# Mutating a nanobody against a bacterial peroxiredoxin

The target is a bacterial thioredoxin-dependent peroxiredoxin, an enzyme that reduces peroxides.

Target sequence: MTPRKKPLQTGERAPDFTLDDQEGQPVASADLRREGCVVVYFYPKDDTPGCTVQACSFRDHFADFQDAGASVVGISSDSVASHRAFAERHRLPFTLLADRGGKVRAAFGVPKTLGLLDGRMTFVIDREGVVRHTFNSQIRARKHIEEALGVVRSLVG

Starting nanobody: QVQLQESGGGLVQAGGSLRLSCAASGQTSSRYAMGWFRQAPGKEREFVALIFLFDGVTYYADSVQGRFTISRDNAETTVYLQMNSLKPEDTAVYYCAAYRLDKNGTKFTPQYWGQGTQVTVSS

Predicted structure:
């Protein structure tokens, strides 16, 4: 898996990956894509205010993503145990993936903020692995959900 | 447009503690990252700690990890640096810095610096 200097853009093919979920089970991105579009969102760190708002917004709209045939996965460099606690605390129904060492984030080209803070960036990937949408913002946490949902709905129609 | 004022510096014996404060005046928002840098005589300014106000995430230099804690006053844009287990090597002028994110939270411009506060740790 090769790091990128710039984020993946719409029209590019996303790299495939396999990461452990909050239960310690491997999840392959290719498997997710067989069922429909995949919303992959990278976030900086479990249990911070912005990340909590974002995760809870995905939770609150989870049925809408399921109705559109889309999977949702959140990715950070936190441990499996941290993800489990975060998901349990906020009753998150979707998958959190542990990108220890940040290799998947680097392969997506997710930029760091001020060279320190892991980025907050959402990708919508279609069944063929092609990026159909990107949104990069550390601050506009709920906007990540609004845009992703709009895109996945348009892809079904 | 933001002015930064440090306080809390002084002389302390090794093993002691100090708490630095950085008060921001002017326009303040959650779109700031604020933190501390230090400069010892004859050395380049080095990173100490940073907190992103929009998310509360913190970062520390390896040399201070576990001894220093950066925090904020949520009611005001004031940032604190609690310095415990101080060593003579921590002697430096400590500068507060603020970085404003753009409206999307992806780029920082411009930087703001305080005038610095002296911390001296005697053996």
């Amino acid at each position: 898996m090769t790091p990128r200097k710039k984020p993946l853009q719409t029209g590019e093919r996303a790299p495939d990956f396999t990461l452990d979920d909050q239960e310690g089970q491997p999840v392959a991105s290719a498997d997710l894509r067989r069922e429909g579009c995949v919303v992959v969102y990278f976030y900086p760190k479990d249990d911070t205010p912005g990340c909590t708002v974002q995760a809870c917004s995905f939770r609150d709209h989870f049925a809408d993503f399921q109705d559109a045939g889309a999977s949702v996965v959140g990715i950070s460099s936190d441990s499996v145990a941290s993800h489990r606690a975060f998901a349990e605390r906020h009753r998150l129904p979707f998958t959190l993936l542990a990108d220890r060492g940040g290799k998947v984030r680097a392969a997506f080209g997710v930029p760091k903020t001020l060279g320190l803070l892991d980025g907050r960036m959402t990708f919508v990937i279609d069944r063929e692995g092609v990026v159909r949408h990107t949104f990069n913002s550390q601050i506009r946490a709920r906007k990540h959900i609004e845009e992703a949902l709009g895109v996945v709905r348009s892809l079904v129609g | 447009q933001v002015q930064l004022q440090e306080s809390g510096g002084g002389l302390v014996q090794a093993g002691g503690s100090l708490r630095l404060s950085c008060a921001a005046s002017g326009q303040t928002s959650s779109r700031y990252a604020m933190g501390w840098f230090r400069q010892a005589p004859g050395k380049e300014r080095e990173f100490v700690a940073l907190i992103f106000l929009f998310d509360g995430v913190t970062y520390y230099a390896d040399s201070v990890q576990g001894r220093f804690t950066i925090s904020r006053d949520n009611a005001e844009t004031t940032v604190y640096l609690q310095m415990n287990s101080l060593k003579p090597e921590d002697t430096a002028v400590y500068y507060c810095a603020a970085y404003r994110l753009d409206k999307n939270g992806t780029k920082f411009t411009p930087q703001y610096w305080g005038q610095g506060t002296q911390v001296t740790v005697s053996s």

The site on the target spans three stretches: a loop and helix from P44 to C51, a loop from P111 to L117, and the segment from N136 to A141. Target R120 joins them from a strand. Each chain is numbered sequentially, so nanobody positions follow no antibody numbering scheme.

All structures and outcomes here are computed, and none is measured in an experiment. Each variant is compared with the working design, the best one so far. At first this is the starting nanobody, which cannot be placed reliably on the target.

## T to R at position 106

This mutation puts a long, positive side chain in CDR3, replacing a threonine whose contacts are unknown. The variant ranks worse. Its placement is also uncertain, so contacts cannot explain the result.

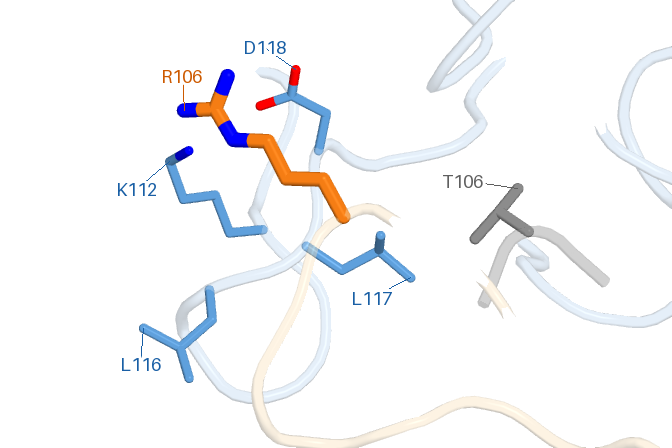
T to R at position 106 near target K112, L116, L117 and D118, with the old binder laid onto the new pose, the old side chain gray, the new one orange and target residues blue. In every panel, a dashed line is a polar contact in that particular model; the discussion ignores those that don't recur across predictions.

## T to L at position 106

The same threonine becomes a larger, nonpolar leucine. The mutation is predicted to be harmful, and again there is no dependable complex to interpret.

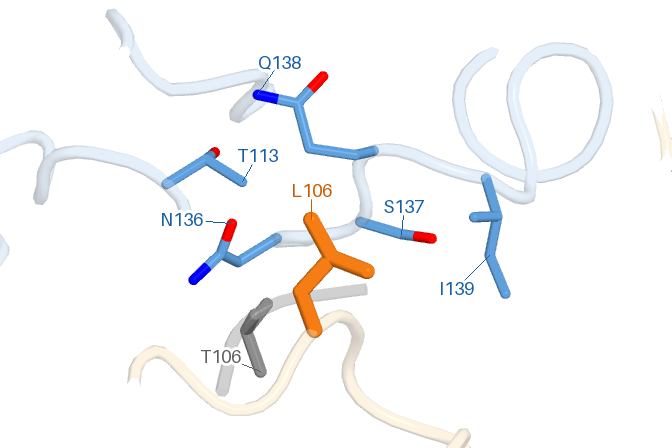
T to L at position 106, with target T113 and N136 to I139.

## N to G at position 104

N104 in CDR3, also without known partners, loses its side chain. The change is predicted to be harmless, but it brings no gain and is not kept. The glycine makes no consistent contact with the target.

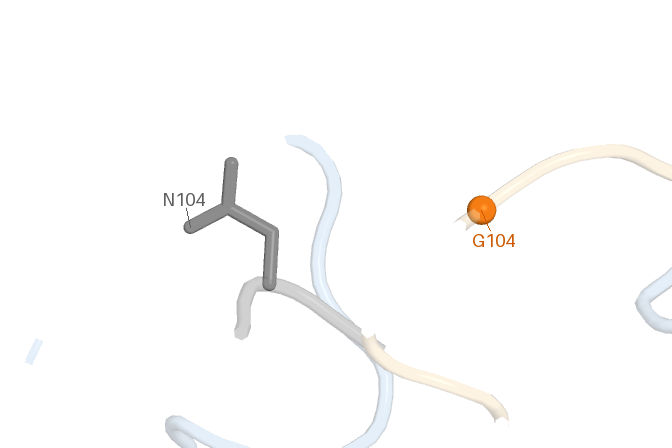
N to G at position 104, with the old binder laid onto the new pose and no target residue near enough to draw.

## Y to D at position 59

In CDR2, a small acid replaces an aromatic ring whose contacts cannot be assigned. Predicted affinity is lower. The binding mode remains unresolved, leaving the cause open.

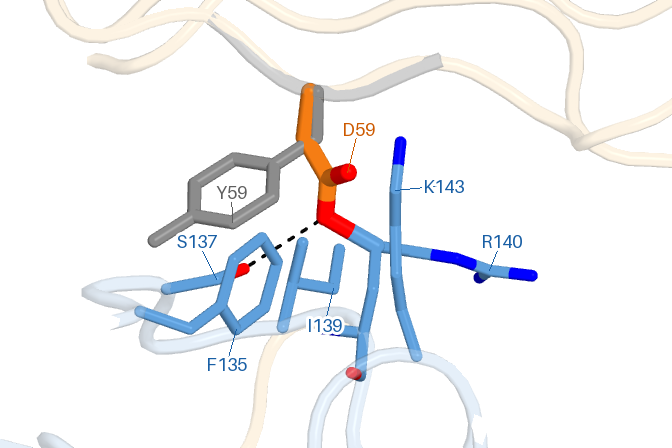
Y to D at position 59, overlaid on the new pose near target F135, S137, I139, R140 and K143.

## G to S at position 105

G105 in CDR3, which has no defined place on the target, gains a small polar side chain. The variant ranks far better and becomes the working design.

The nanobody now has a well-defined pose, in which its S105 forms a backbone-to-backbone hydrogen bond with target L114. Glycine has the same backbone groups, so the likely benefit is conformational: serine is less flexible and may hold CDR3 in a shape that pairs with the target loop.

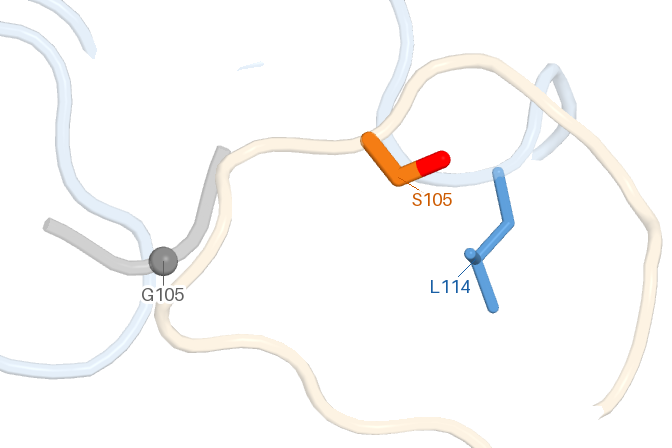
G to S at position 105, overlaid on the new pose beside target L114.

## T to R at position 106, alongside S105

Arginine again replaces binder T106, whose backbone now hydrogen-bonds to that of target G115. The variant is a far poorer predicted binder, and its placement becomes unreliable. The long, charged side chain may not fit where the two backbones meet.

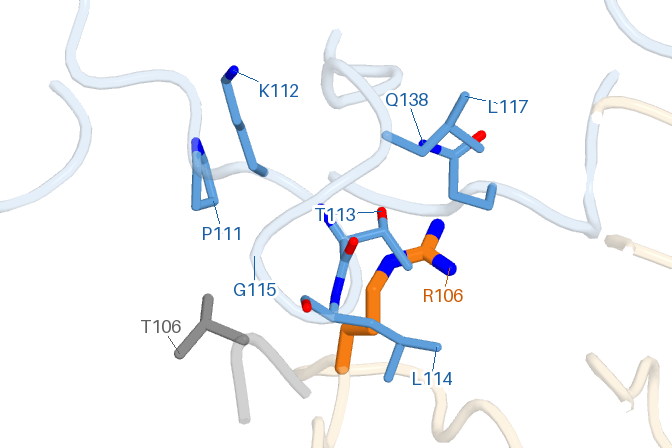
T to R at position 106, laid onto the earlier pose near target P111 to G115, L117 and Q138.

## V to I at position 57

V57 in CDR2 rests against target L117, and isoleucine extends it by one carbon. The mutation is predicted to be helpful and is carried forward.

Binder I57 reaches target T48 as well as L117, and binder D55 gains a hydrogen bond to the backbone of target C51. The extra carbon probably fills space between two stretches of the site and helps seat CDR2.

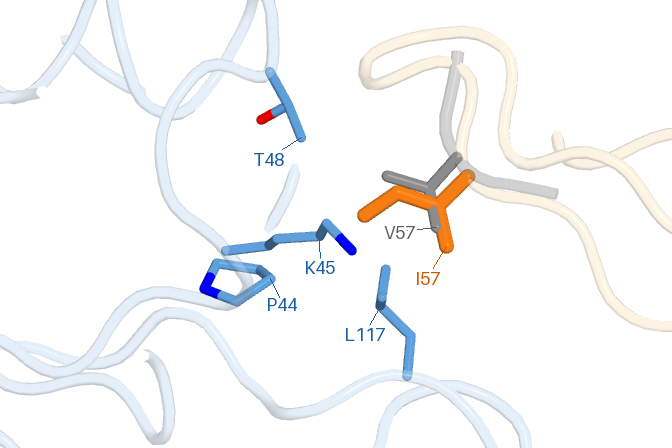
V to I at position 57, with target P44, K45, T48 and L117.

## L to A at position 101

L101 in CDR3 touches target L114 and I139, and alanine trims it to a methyl group. Predicted affinity is lower.

Alanine has no stable partner. Binder Y32, F52 and F54 pick up contacts, but F54 leaves target Q138, and binder N104 loses its bond to the backbone of target N136. Leucine seems to provide a hydrophobic bridge that these rearrangements cannot replace.

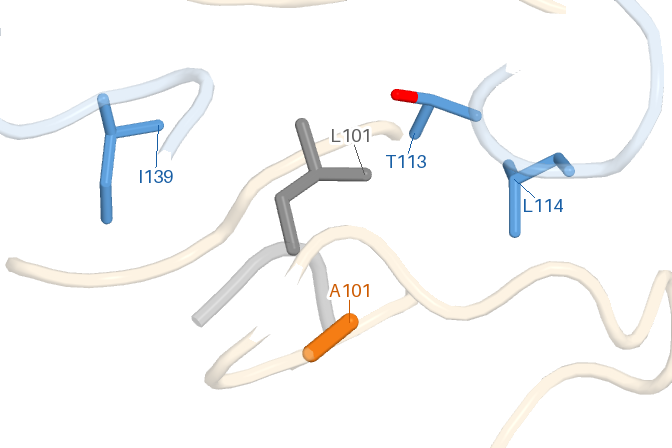
L to A at position 101, with target T113, L114 and I139.

## Y to F at position 99

Y99 in CDR3 lies against target L114, and this mutation removes only its hydroxyl. The variant is a better predicted binder and becomes the working design.

The ring still meets the same leucine, so the contacts do not explain the gain. Possibly this nonpolar spot suits a ring with no polar group to bury.

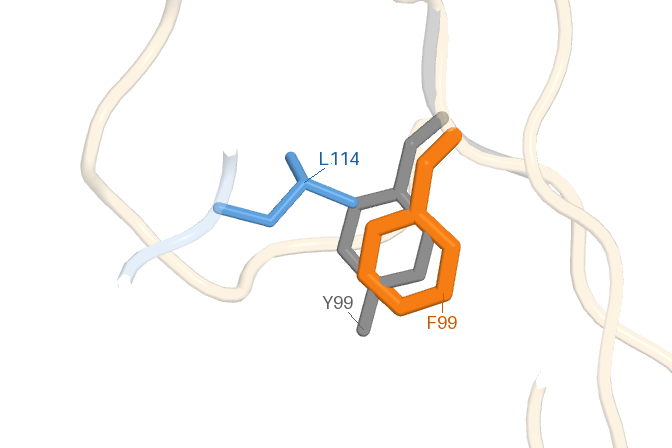
Y to F at position 99, with target L114.

## F to S at position 54

F54 in CDR2 covers target G50, I139 and A141. With serine in its place, the variant ranks worse.

Serine only grazes target P49 and G50. The lost nonpolar surface probably outweighs a new contact between binder T106 and target P111.

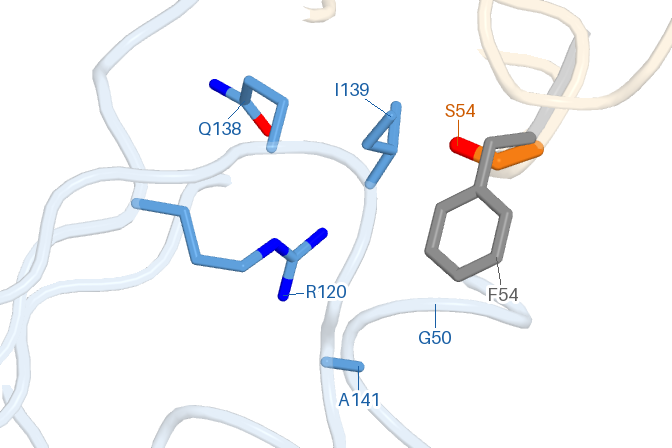
F to S at position 54, with target G50, R120, Q138, I139 and A141.

## S to G at position 105

Binder S105, bonded through its backbone to target L114, returns to glycine while I57 and F99 stay. Predicted affinity is far lower.

Glycine merely brushes target T113 and S137 to I139. Binder F54, L101 and N104 each lose an interaction, while F47, L50 and F52 find new ones on the target loop. This broad shift supports the idea that serine sets the pose.

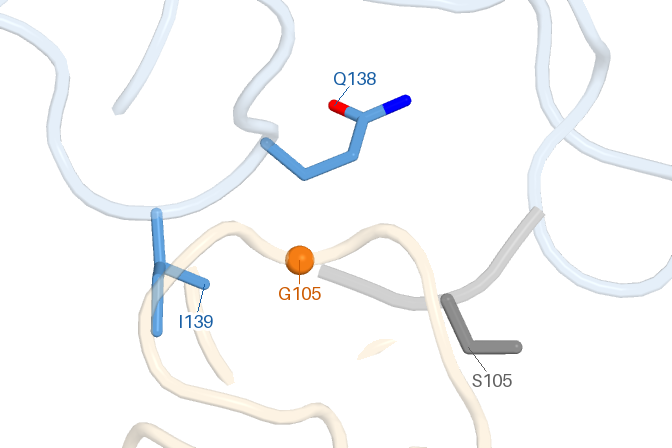
S to G at position 105, overlaid on the new pose near target Q138 and I139.

## F to V at position 54

Valine replaces the binder ring that contacts target G50, I139 and A141. The variant ranks about the same, and the working design keeps F54.

Binder V54 makes a main-chain hydrogen bond with target G50 in place of the ring's packing. Taken with the serine result, this suggests that some nonpolar bulk matters here but need not be aromatic.

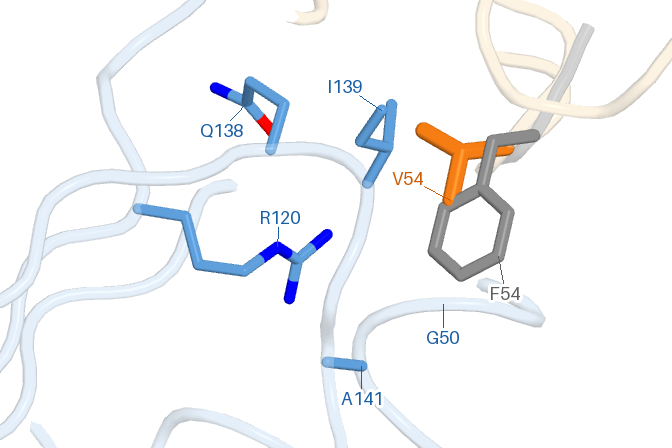
F to V at position 54, with target G50, R120, Q138, I139 and A141.

## F to Y at position 52

F52 in CDR2 sits against target L114 and L117, and tyrosine adds a hydroxyl. The mutation is predicted to be harmful.

Tyrosine keeps both contacts and adds a hydrogen bond to the backbone of target T113, so contacts alone do not account for the drop. Burying a hydroxyl beside leucines may cost more than the bond returns.

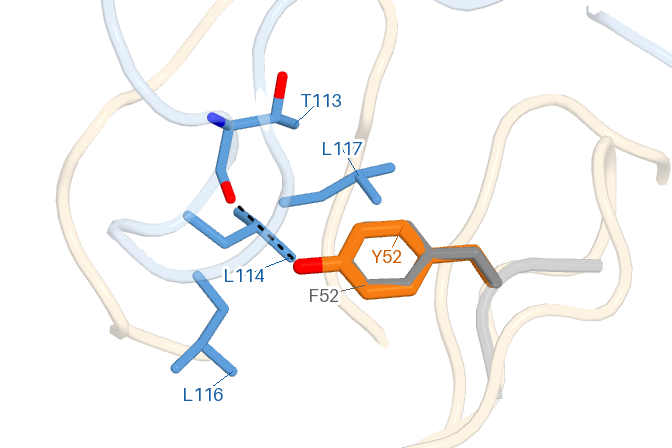
F to Y at position 52, with target T113, L114, L116 and L117.

## N to W at position 104

Binder N104 touches target N136 and hydrogen-bonds to its backbone. Replacing it with tryptophan gives a poorer predicted binder.

The large ring spreads over target P7, P111 and N136, but the hydrogen bond is gone. Since glycine is tolerated in the starting design, awkward bulk may matter as much as the missing bond.

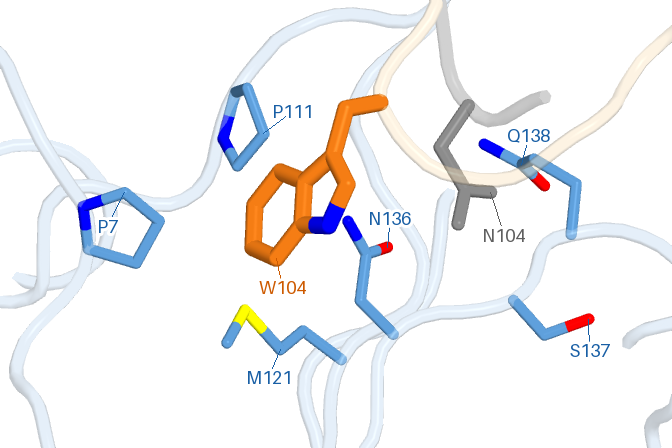
N to W at position 104, with target P7, P111, M121 and N136 to Q138.

## I to T at position 57

Binder I57, in contact with target T48 and L117, becomes a smaller, polar threonine. The variant ranks worse.

Threonine holds neither partner. Binder D55 also loses its grip on target T48, and binder F54 trades target G50 for L117. The preference for isoleucine over both valine and threonine suggests that hydrophobic reach steadies CDR2.

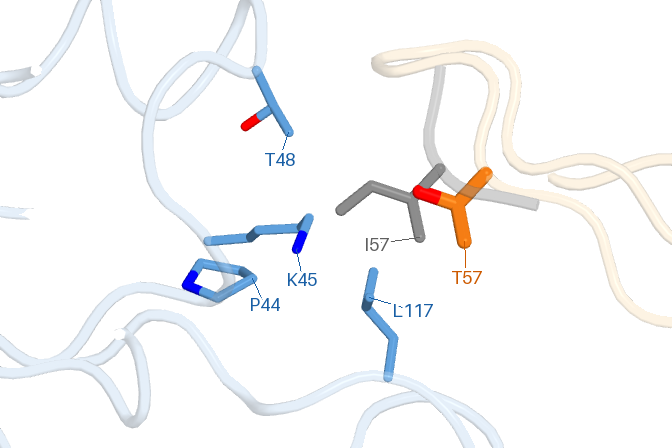
I to T at position 57, with target P44, K45, T48 and L117.

## F to L at position 52

Leucine replaces the flat binder ring lying on target L114 and L117. Predicted affinity is lower.

Binder L52 keeps target L117 but exchanges L114 for Q138. Contacts shift at binder D55 and I57, and binder Y59 loses its bond to the backbone of target L116. As tyrosine also ranks worse, this spot seems to favor both the shape and the nonpolar character of phenylalanine.

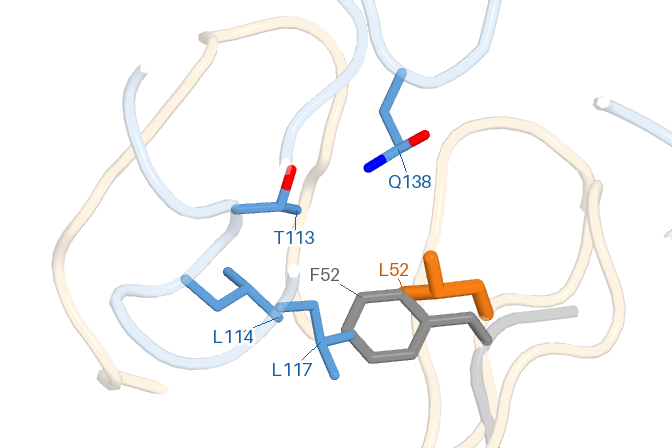
F to L at position 52, with target T113, L114, L117 and Q138.

## T to G at position 106

Binder T106, paired backbone to backbone with target G115, loses its side chain. The mutation is predicted to be very harmful, and no reliable pose remains.

Arginine, leucine and glycine all rank below threonine. Its compact, branched side chain may restrain the backbone without crowding the target.

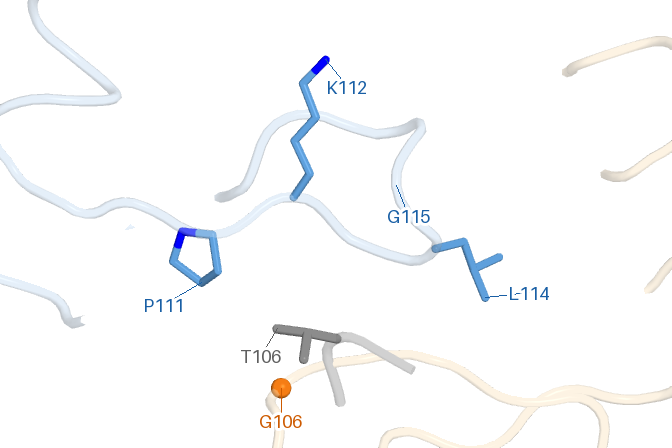
T to G at position 106, with target P111, K112, L114 and G115.

## D to Y at position 55

D55 in CDR2 forms a salt bridge with target R120 and hydrogen-bonds to target T48 and the backbones of G50 and C51. With tyrosine here, the variant ranks far worse.

The ring touches target P44, T48, L117, R120 and Q138, with hydrogen bonds to the latter two, while binder F54 leaves target I139. These contacts probably cannot replace a small negative group that both caps the start of a helix and pairs with an arginine.

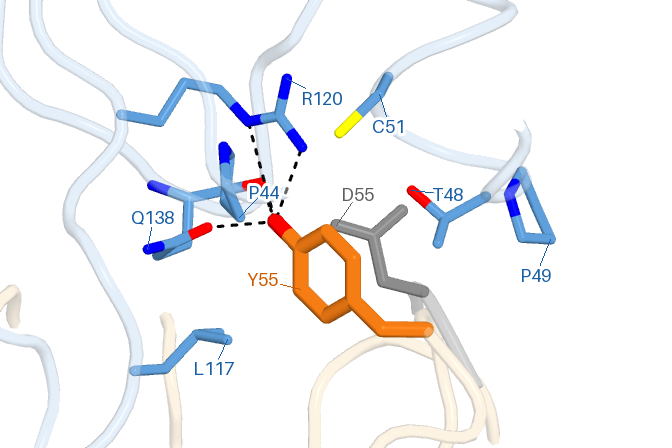
D to Y at position 55, with target P44, T48, P49, C51, L117, R120 and Q138.

## The resulting design

The best design carries three mutations: G to S at position 105, V to I at position 57 and Y to F at position 99. It ranks far better than the start, and its interface is predicted with confidence.

Final sequence: QVQLQESGGGLVQAGGSLRLSCAASGQTSSRYAMGWFRQAPGKEREFVALIFLFDGITYYADSVQGRFTISRDNAETTVYLQMNSLKPEDTAVYYCAAFRLDKNSTKFTPQYWGQGTQVTVSS

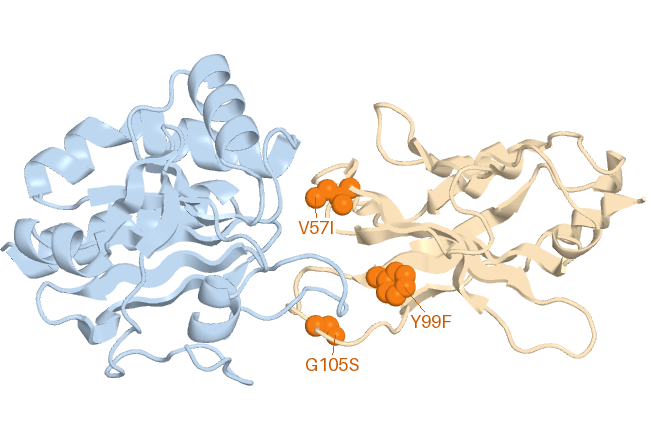
The whole final complex, with the target pale blue, the binder pale orange and the mutated side chains as orange spheres.

## What this target wants from a binder

The predictions favor a CDR3 whose backbone pairs with target L114 and G115, using serine at binder position 105 and threonine at 106. They also favor aspartate at binder position 55, facing target T48, G50, C51 and R120.

Around these polar anchors, they favor nonpolar side chains. Binder F52, I57, F99 and L101 together cover target L114 and L117, and position 54 accepts phenylalanine or valine. Binder Y59 and N104 add hydrogen bonds to the target backbone. Binder R31 and F108 touch target I139 and L116, respectively, but are untested.

The predictions argue against glycine at binder positions 105 and 106, larger residues at 55, 104 and 106, serine at 54, shorter side chains at 57 and 101, and hydroxyls on the rings at 52 and 99. They favor a close match of shape and chemistry over simply adding contacts.